Researcher: The target is a DUF101-domain-containing protein from core chlorophytes, possibly a single domain of it. The binder is a nanobody, numbered sequentially along the chain.

Target sequence: MLLAGGSNLEEAFANAGLGMYNYMTPLTEIVPSCTWDFEVEGHDEQSLLYNFLDELLFVFSTDLLVCCELEVLHLDRETWKIRACGKGENFVRGQHASGTEIKAITYSAMQITEKDNDAEVFVIVDI

Starting binder sequence: DVQLVESGGGLVQPGGSLRLSCAASESSFSDYSIAWYRQGPGEQRELVAVIFSRGGTMYADSVKGRFTISRDNAKNMVYLLMSNLRPEDTAVYYCNRYNSGPWGQGTQVTVSS

Co-folded model of the target and the binder:
Amino acid sequence: MLLAGGSNLEEAFANAGLGMYNYMTPLTEIVPSCTWDFEVEGHDEQSLLYNFLDELLFVFSTDLLVCCELEVLHLDRETWKIRACGKGENFVRGQHASGTEIKAITYSAMQITEKDNDAEVFVIVDI
Amino acid sequence: DVQLVESGGGLVQPGGSLRLSCAASESSFSDYSIAWYRQGPGEQRELVAVIFSRGGTMYADSVKGRFTISRDNAKNMVYLLMSNLRPEDTAVYYCNRYNSGPWGQGTQVTVSS
Repeated sequence: MLLAGGSNLEEAFANAGLGMYNYMTPLTEIVPSCTWDFEVEGHDEQSLLYNFLDELLFVFSTDLLVCCELEVLHLDRETWKIRACGKGENFVRGQHASGTEIKAITYSAMQITEKDNDAEVFVIVDI
Repeated sequence: DVQLVESGGGLVQPGGSLRLSCAASESSFSDYSIAWYRQGPGEQRELVAVIFSRGGTMYADSVKGRFTISRDNAKNMVYLLMSNLRPEDTAVYYCNRYNSGPWGQGTQVTVSS
């Protein structure tokens, strides 16, 4: 399970993404030598969180990209789009330690809580 | 497997621009994340830029803001537009599926006055 928070949703989403990556490999070993810019979209708050985490998982699983720094630059509540930026490097087996493989993001028990200057997300992942 | 051919290298002065091209032979090209790498004299090959299959781009910090990667899936092409070139950008440039081998011959870029 992933539990992450921040002062707003942008920080909570970014910290959830970093938490997911750190579960799969310790981020202290990752060099932020490359910058990745990407966008995702959904149709509501939960689908946006799902698609955001799914994109991060996809590039790790498919392209071996892992980010040790991650920022949601813009979260548009009218169009349900995220523009984000990550910094990291290629994951190299034998160089970077392997943690637990995450197979999928799930909607199961997904919670997004937002109050004044406090946001939290809770996501169950499939391992 | 997808075959990728690099072109567009040459000699330019510092501050100049070049556009490299990466041509693919396969119509499934849009399913792959494509990267440009480079290897300078006496150096290890390093990642320069990636364009991901789902969209999004990644750049080495040494080139971010100066280089732009793009793709045209209808033409099976990936491009690397290099601006404000510096002597340290001198290298053989390779395109490939991200995190894949084997390597082609590459295209030489030389930045020299």

Modeller: Structures and binding outcomes alike are computed from predicted models; none of them is measured.

Researcher: The first step is D31S, in the binder's first binding loop, CDR1. What does D31 touch, and what does serine do?

Modeller: The starting nanobody has no reliably placed pose, so D31 can't be assigned any contact. With S31 the modelled interface stays about level, and the parent sequence is unchanged. S31 has no dependable contacts either. The substitution removes a negative charge, but nothing here shows that charge mattering.

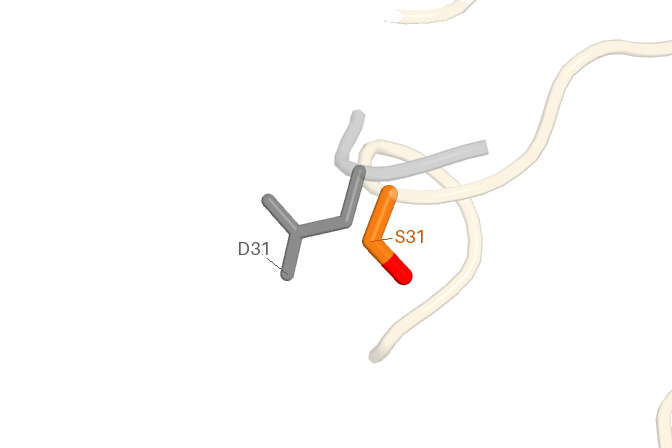
D31S in close-up, coloured gray for the old side chain, orange for the new one and blue for target residues, none of which is close enough to be drawn. The close-ups each come from a single predicted structure, whose polar contacts are dashed; only those that persist from model to model count as bonds in the text.

Researcher: Next is T57W + M58N, in the second binding loop, CDR2.

Modeller: Neither T57 nor M58 has a trustworthy contact in the parent sequence. The modelled interface deteriorates, so both substitutions are dropped. The new pair has no reliable placement, so the contacts don't explain the loss, and it can't be pinned on either residue.

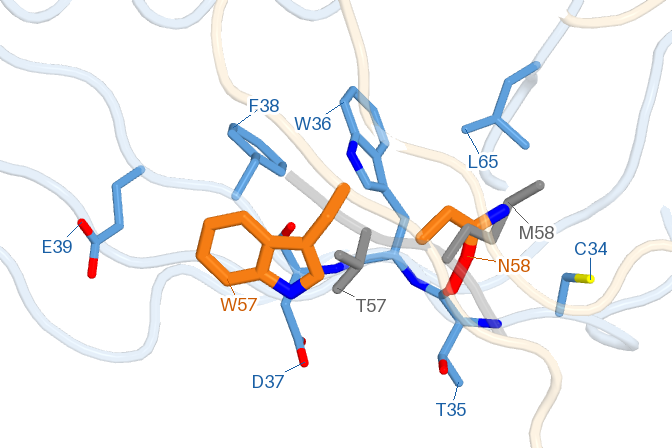
T57W and M58N in close-up, with target residues including W36, D37, F38 and L65.

Researcher: Then S33G, back in CDR1.

Modeller: S33 also starts without a dependable contact. Glycine makes the modelled interface deteriorate, and S33 stays. G33 has no side chain to offer the target, but with no firm pose on either side, the cause remains open.

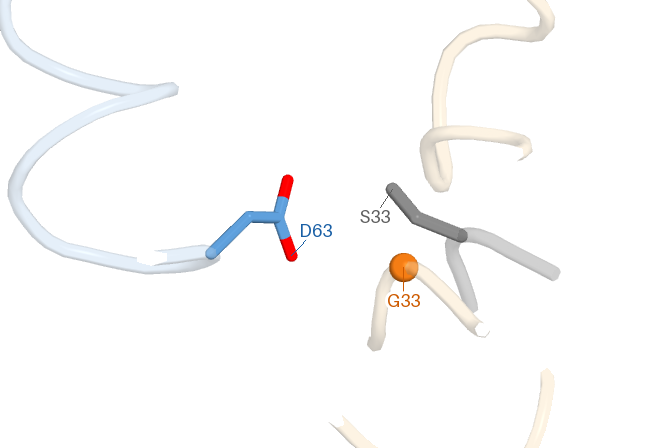
S33G in close-up beside the target's D63.

Researcher: The same position can take a larger polar residue: S33N.

Modeller: The parent sequence is still the starting one, so S33 again has no assignable contact. The modelled interface deteriorates here too, and asparagine isn't kept. N33 is no more reliably placed than serine, so the model offers no explanation.

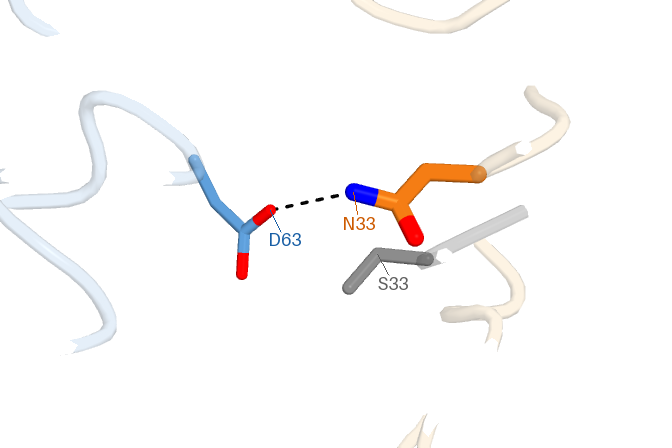
S33N in close-up beside the target's D63.

Researcher: What about T57L alone, in CDR2?

Modeller: T57 has no secure contact beforehand. The modelled interface is essentially unchanged, and the parent sequence keeps threonine. L57 does gain a defined contact, a hydrogen bond between its backbone and that of the target's D37. Leucine's side chain doesn't make that bond, which may be why the swap matters so little.

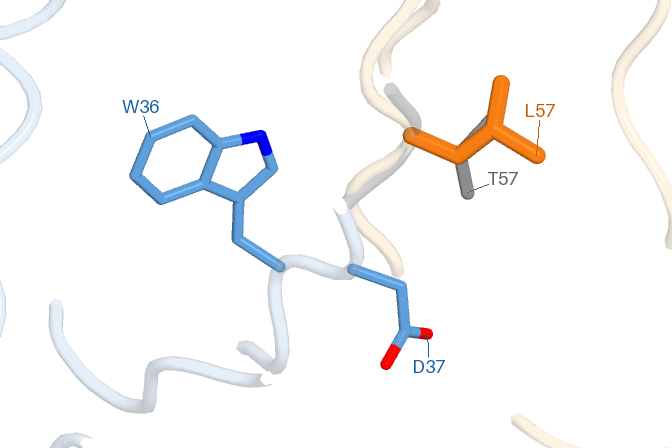
T57L in close-up, with the target's W36 and D37.

Researcher: R54M is next, also in CDR2.

Modeller: R54 has no reliable contact in this parent. With methionine the modelled interface deteriorates, and arginine stays. M54 is equally uncertain in its placement. The substitution trades a positive charge for a neutral, greasy side chain, but the contacts can't confirm that as the reason.

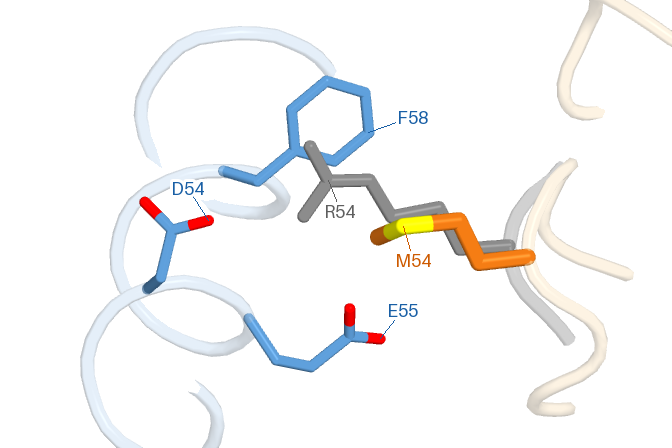
R54M in close-up, with the target's D54, E55 and F58.

Researcher: And an aromatic residue there, R54W?

Modeller: It starts from the same unplaced R54. The modelled interface again deteriorates, so tryptophan is set aside. W54 has no dependable contacts. Like methionine it lacks arginine's charge, which is a possible common thread rather than a demonstrated one.

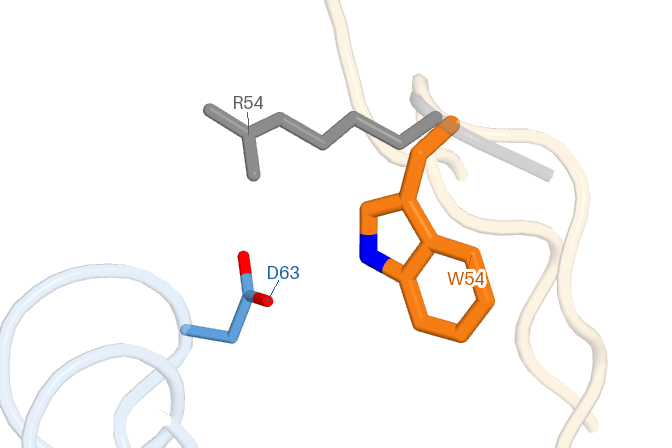
R54W in close-up, with the old binder laid onto the new pose, beside the target's D63.

Researcher: T57L returns, now paired with Y98N in the third binding loop, CDR3.

Modeller: T57 and Y98 both lack trustworthy contacts in the parent sequence. Together the substitutions improve the modelled interface, and both are carried forward. L57 repeats its backbone-to-backbone hydrogen bond with the target's D37, while the side chain of N98 hydrogen-bonds to the backbone of the target's T62. Since T57L alone leaves things level, the gain seems to need Y98N, though the pair may work jointly.

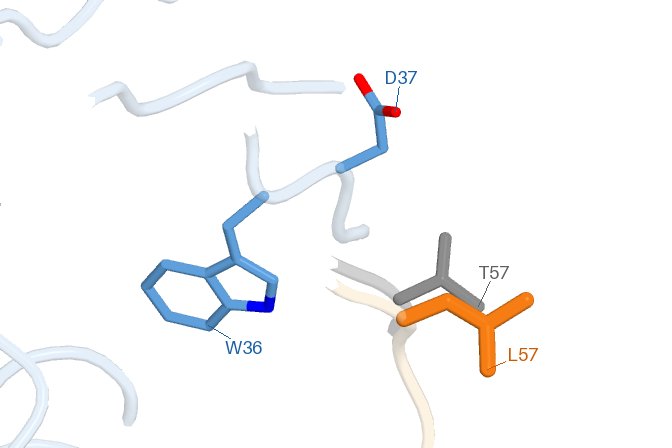
T57L in close-up from the T57L + Y98N design, with the target's W36 and D37.

Researcher: With L57 and N98 in the parent sequence, what does R54P do?

Modeller: R54 now has a clear role: it forms salt bridges with the target's D54 and E55 and packs against the target's F58. Even so, the modelled interface holds about level with proline, and arginine remains in the parent. P54 keeps contact with E55 and F58 but loses the salt bridges. Elsewhere, S33 loses its hydrogen bond to D63, while L47 and F52 pick up packing on N90 and L64. Those shifts may offset one another.

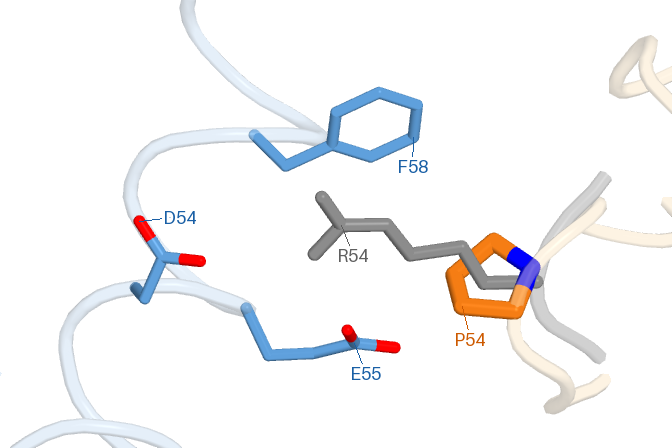
R54P in close-up, with the target's D54, E55 and F58.

Researcher: S33N comes up again, on this newer parent.

Modeller: S33 now hydrogen-bonds to the target's D63. This time the modelled interface improves by a large margin, and N33 is carried forward. It packs on the target's F58 and L64 and hydrogen-bonds to T62. Binder residues V50 and F52 also pack on L64, although F52 gives up contacts with D63 and L65. Asparagine's longer polar side chain probably reaches more of this surface. The earlier loss with the same substitution suggests that its value depends on the surrounding sequence.

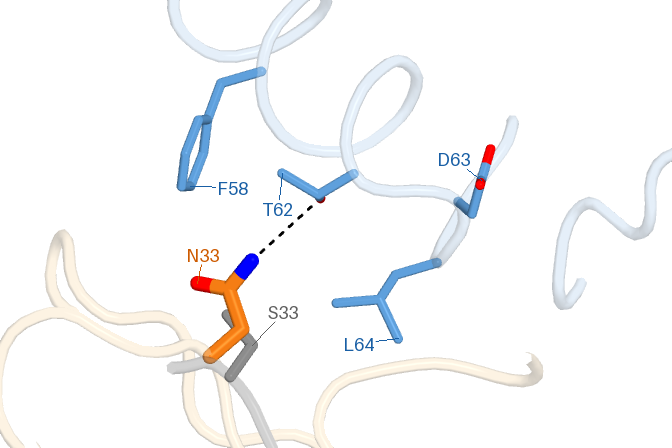
S33N in close-up, with the target's F58, T62, D63 and L64.

Researcher: Now N99T, in CDR3.

Modeller: The side chain of N99 hydrogen-bonds to the backbone of the target's D63 and F91. The modelled interface deteriorates with threonine, so N99 stays. T99 only grazes D63 and N90, and neighbouring N98 loses its packing on D63 and L64. Threonine is shorter and has no amide group, which likely costs it those hydrogen bonds.

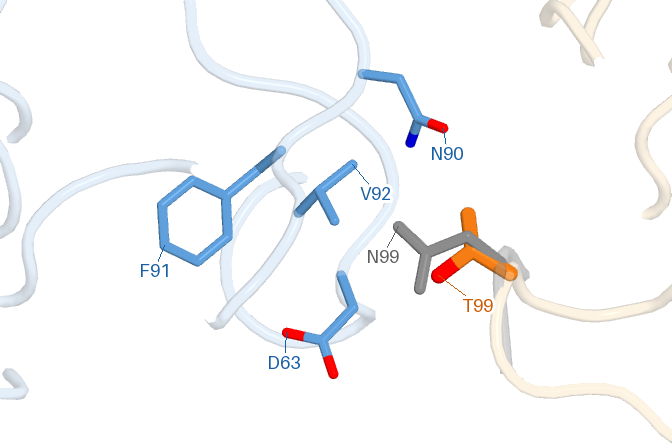
N99T in close-up, with the target's D63, N90, F91 and V92.

Researcher: Y59N, towards the end of CDR2?

Modeller: Y59 pairs with the target's T35 through a hydrogen bond between the two backbones. The modelled interface deteriorates, and tyrosine is retained. Yet N59 keeps that very bond, and N99 even gains packing on the target's N90. The listed contacts therefore don't account for the drop; losing the large aromatic ring is one possibility.

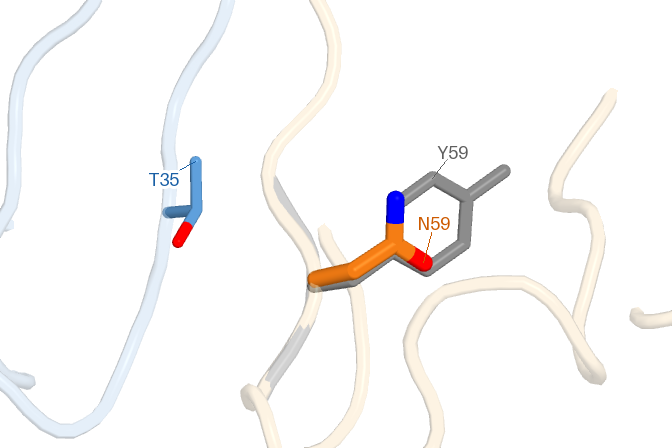
Y59N in close-up beside the target's T35.

Researcher: R54P gets a second look, now that N33 is in the parent sequence.

Modeller: R54 still bridges to the target's D54 and E55 and packs on E55 and F58. Here the modelled interface deteriorates severely, and R54 stays. P54 no longer has a reliable pose. Proline can't replace arginine's positive charge beside two acidic residues, a loss that seems to cost more in this parent than in the earlier one.

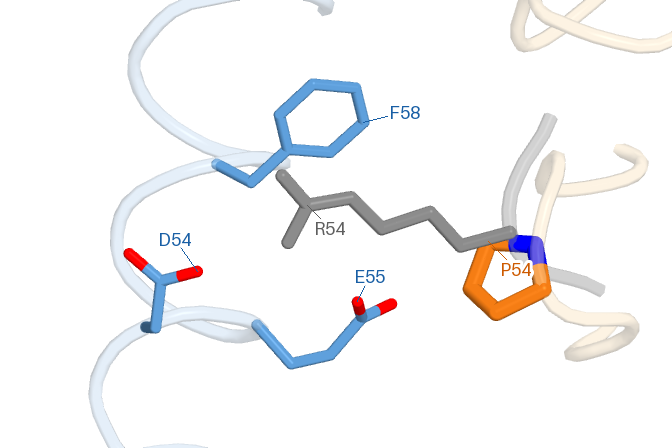
R54P in close-up on the parent carrying N33, with the target's D54, E55 and F58.

Researcher: And Y59T?

Modeller: Y59 has the same backbone hydrogen bond with the target's T35. The modelled interface deteriorates, and tyrosine stays in place. T59 preserves the bond, as N59 does, but binder residue K64 loses its salt bridge with the target's D37. Threonine also lacks the aromatic ring, so the same tentative explanation fits both replacements.

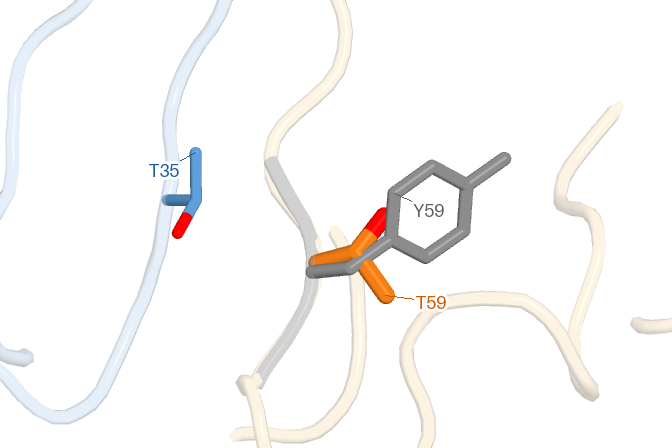
Y59T in close-up beside the target's T35.

Researcher: What if the charge at position 54 is reversed, with R54D?

Modeller: R54 has its salt bridges to the target's D54 and E55, plus packing on E55 and F58. The modelled interface deteriorates drastically, and the parent sequence keeps arginine. D54 in the binder has no dependable pose. A negative side chain would be expected to repel the target's acidic pair.

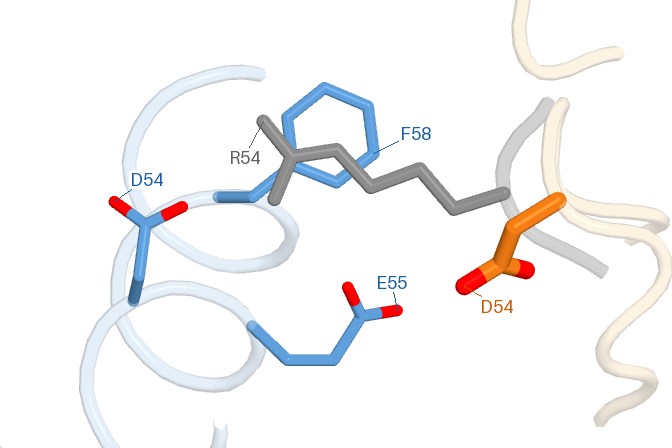
R54D in close-up, with the variant laid onto the earlier design's pose, near the target's D54, E55 and F58.

Researcher: S53M + M58F changes two CDR2 positions at once.

Modeller: S53 only brushes the target's F58, whereas M58 packs on C34, W36 and L65. The modelled interface deteriorates by a wide margin, and neither substitution is kept. Both new residues lose any reliable placement. The bulkier side chains may fit poorly, but the step can't say which one is responsible.

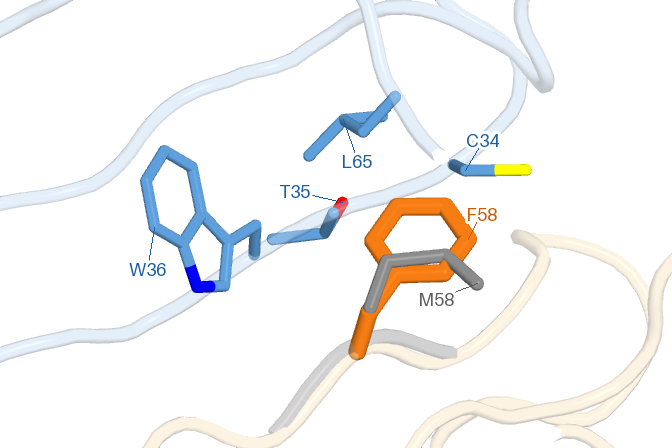
M58F in close-up from the S53M + M58F design, with the variant laid onto the earlier pose, near the target's C34, T35, W36 and L65.

Researcher: N98Y puts the original tyrosine back in CDR3.

Modeller: N98 packs on the target's D63 and L64. With tyrosine the modelled interface deteriorates heavily, and N98 stays. Y98 still packs on D63 and hydrogen-bonds to N90, but N33 loses its contacts with F58, T62 and L64, gaining only a hydrogen bond to D63. The larger ring probably disturbs its neighbour's fit.

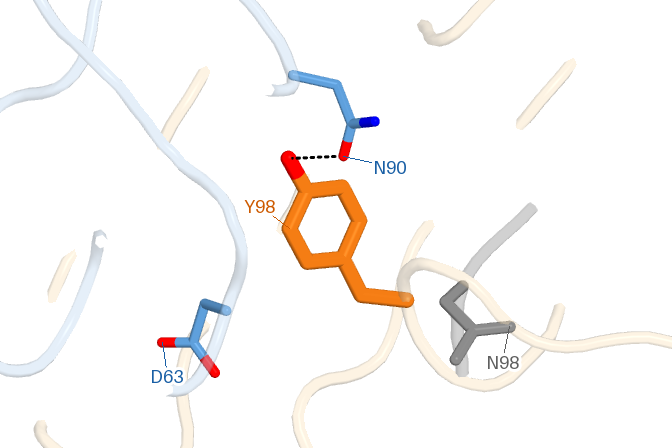
N98Y in close-up, with the old binder laid onto the new pose, near the target's D63 and N90.

Researcher: G56S adds a small side chain in CDR2.

Modeller: G56 lies lightly against the target's W36, D37 and F38. The modelled interface improves strongly, and S56 joins the parent sequence. It hydrogen-bonds to W36 and packs on W36 and F38, while F52 gains packing on the target's F58. N99 loses its hydrogen bond to the backbone of D63, evidently an affordable cost. Serine likely helps by supplying a small polar group where glycine has none.

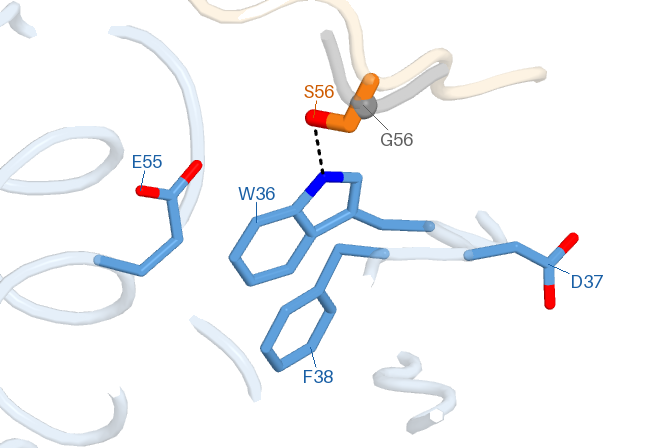
G56S in close-up, with the target's W36, D37, F38 and E55.

Researcher: Which design is the overall best?

Modeller: It is the one carrying S33N, G56S, T57L and Y98N, predicted to be far better than the start and now with a confidently modelled interface.

Final binder sequence: DVQLVESGGGLVQPGGSLRLSCAASESSFSDYNIAWYRQGPGEQRELVAVIFSRGSLMYADSVKGRFTISRDNAKNMVYLLMSNLRPEDTAVYYCNRNNSGPWGQGTQVTVSS

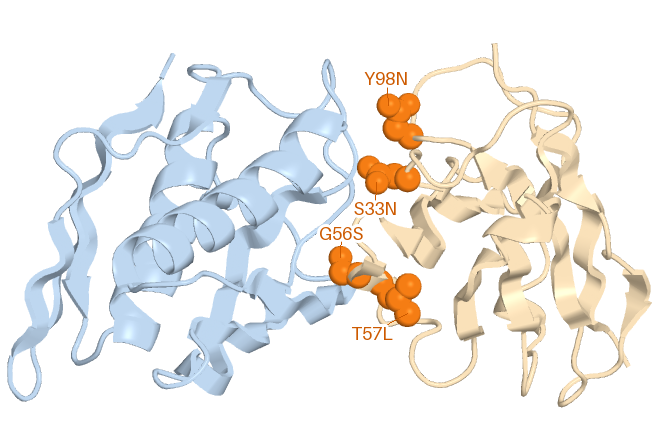
The whole final complex, with the target pale blue, the binder pale orange and the side chains that differ from the start shown as orange spheres.

Researcher: So what does this target want from a binder?

Modeller: The predictions favor a positive charge at position 54, facing the target's D54 and E55. Reversing it is severely unfavorable, and neutral replacements range from level to far worse.

At 33 and 98 they favor asparagine, working together around the target's T62, D63 and L64. N33 pays off only in the later parent, and a bulky tyrosine at 98 is best avoided. N99 is preferred over threonine.

Small, polar serine suits 56, against the target's W36 and F38. Y59 is worth keeping, though its contacts don't show why. L57 is tolerated, and its bond to D37 comes from the backbone.

Greasy side chains at L47, V50, F52 and M58 cover N90, L64, F58 and the W36 region, while D61 and K64 form salt bridges with the target's K87 and D37. Of these only M58 is varied, always alongside another substitution, so its own contribution stays unsettled.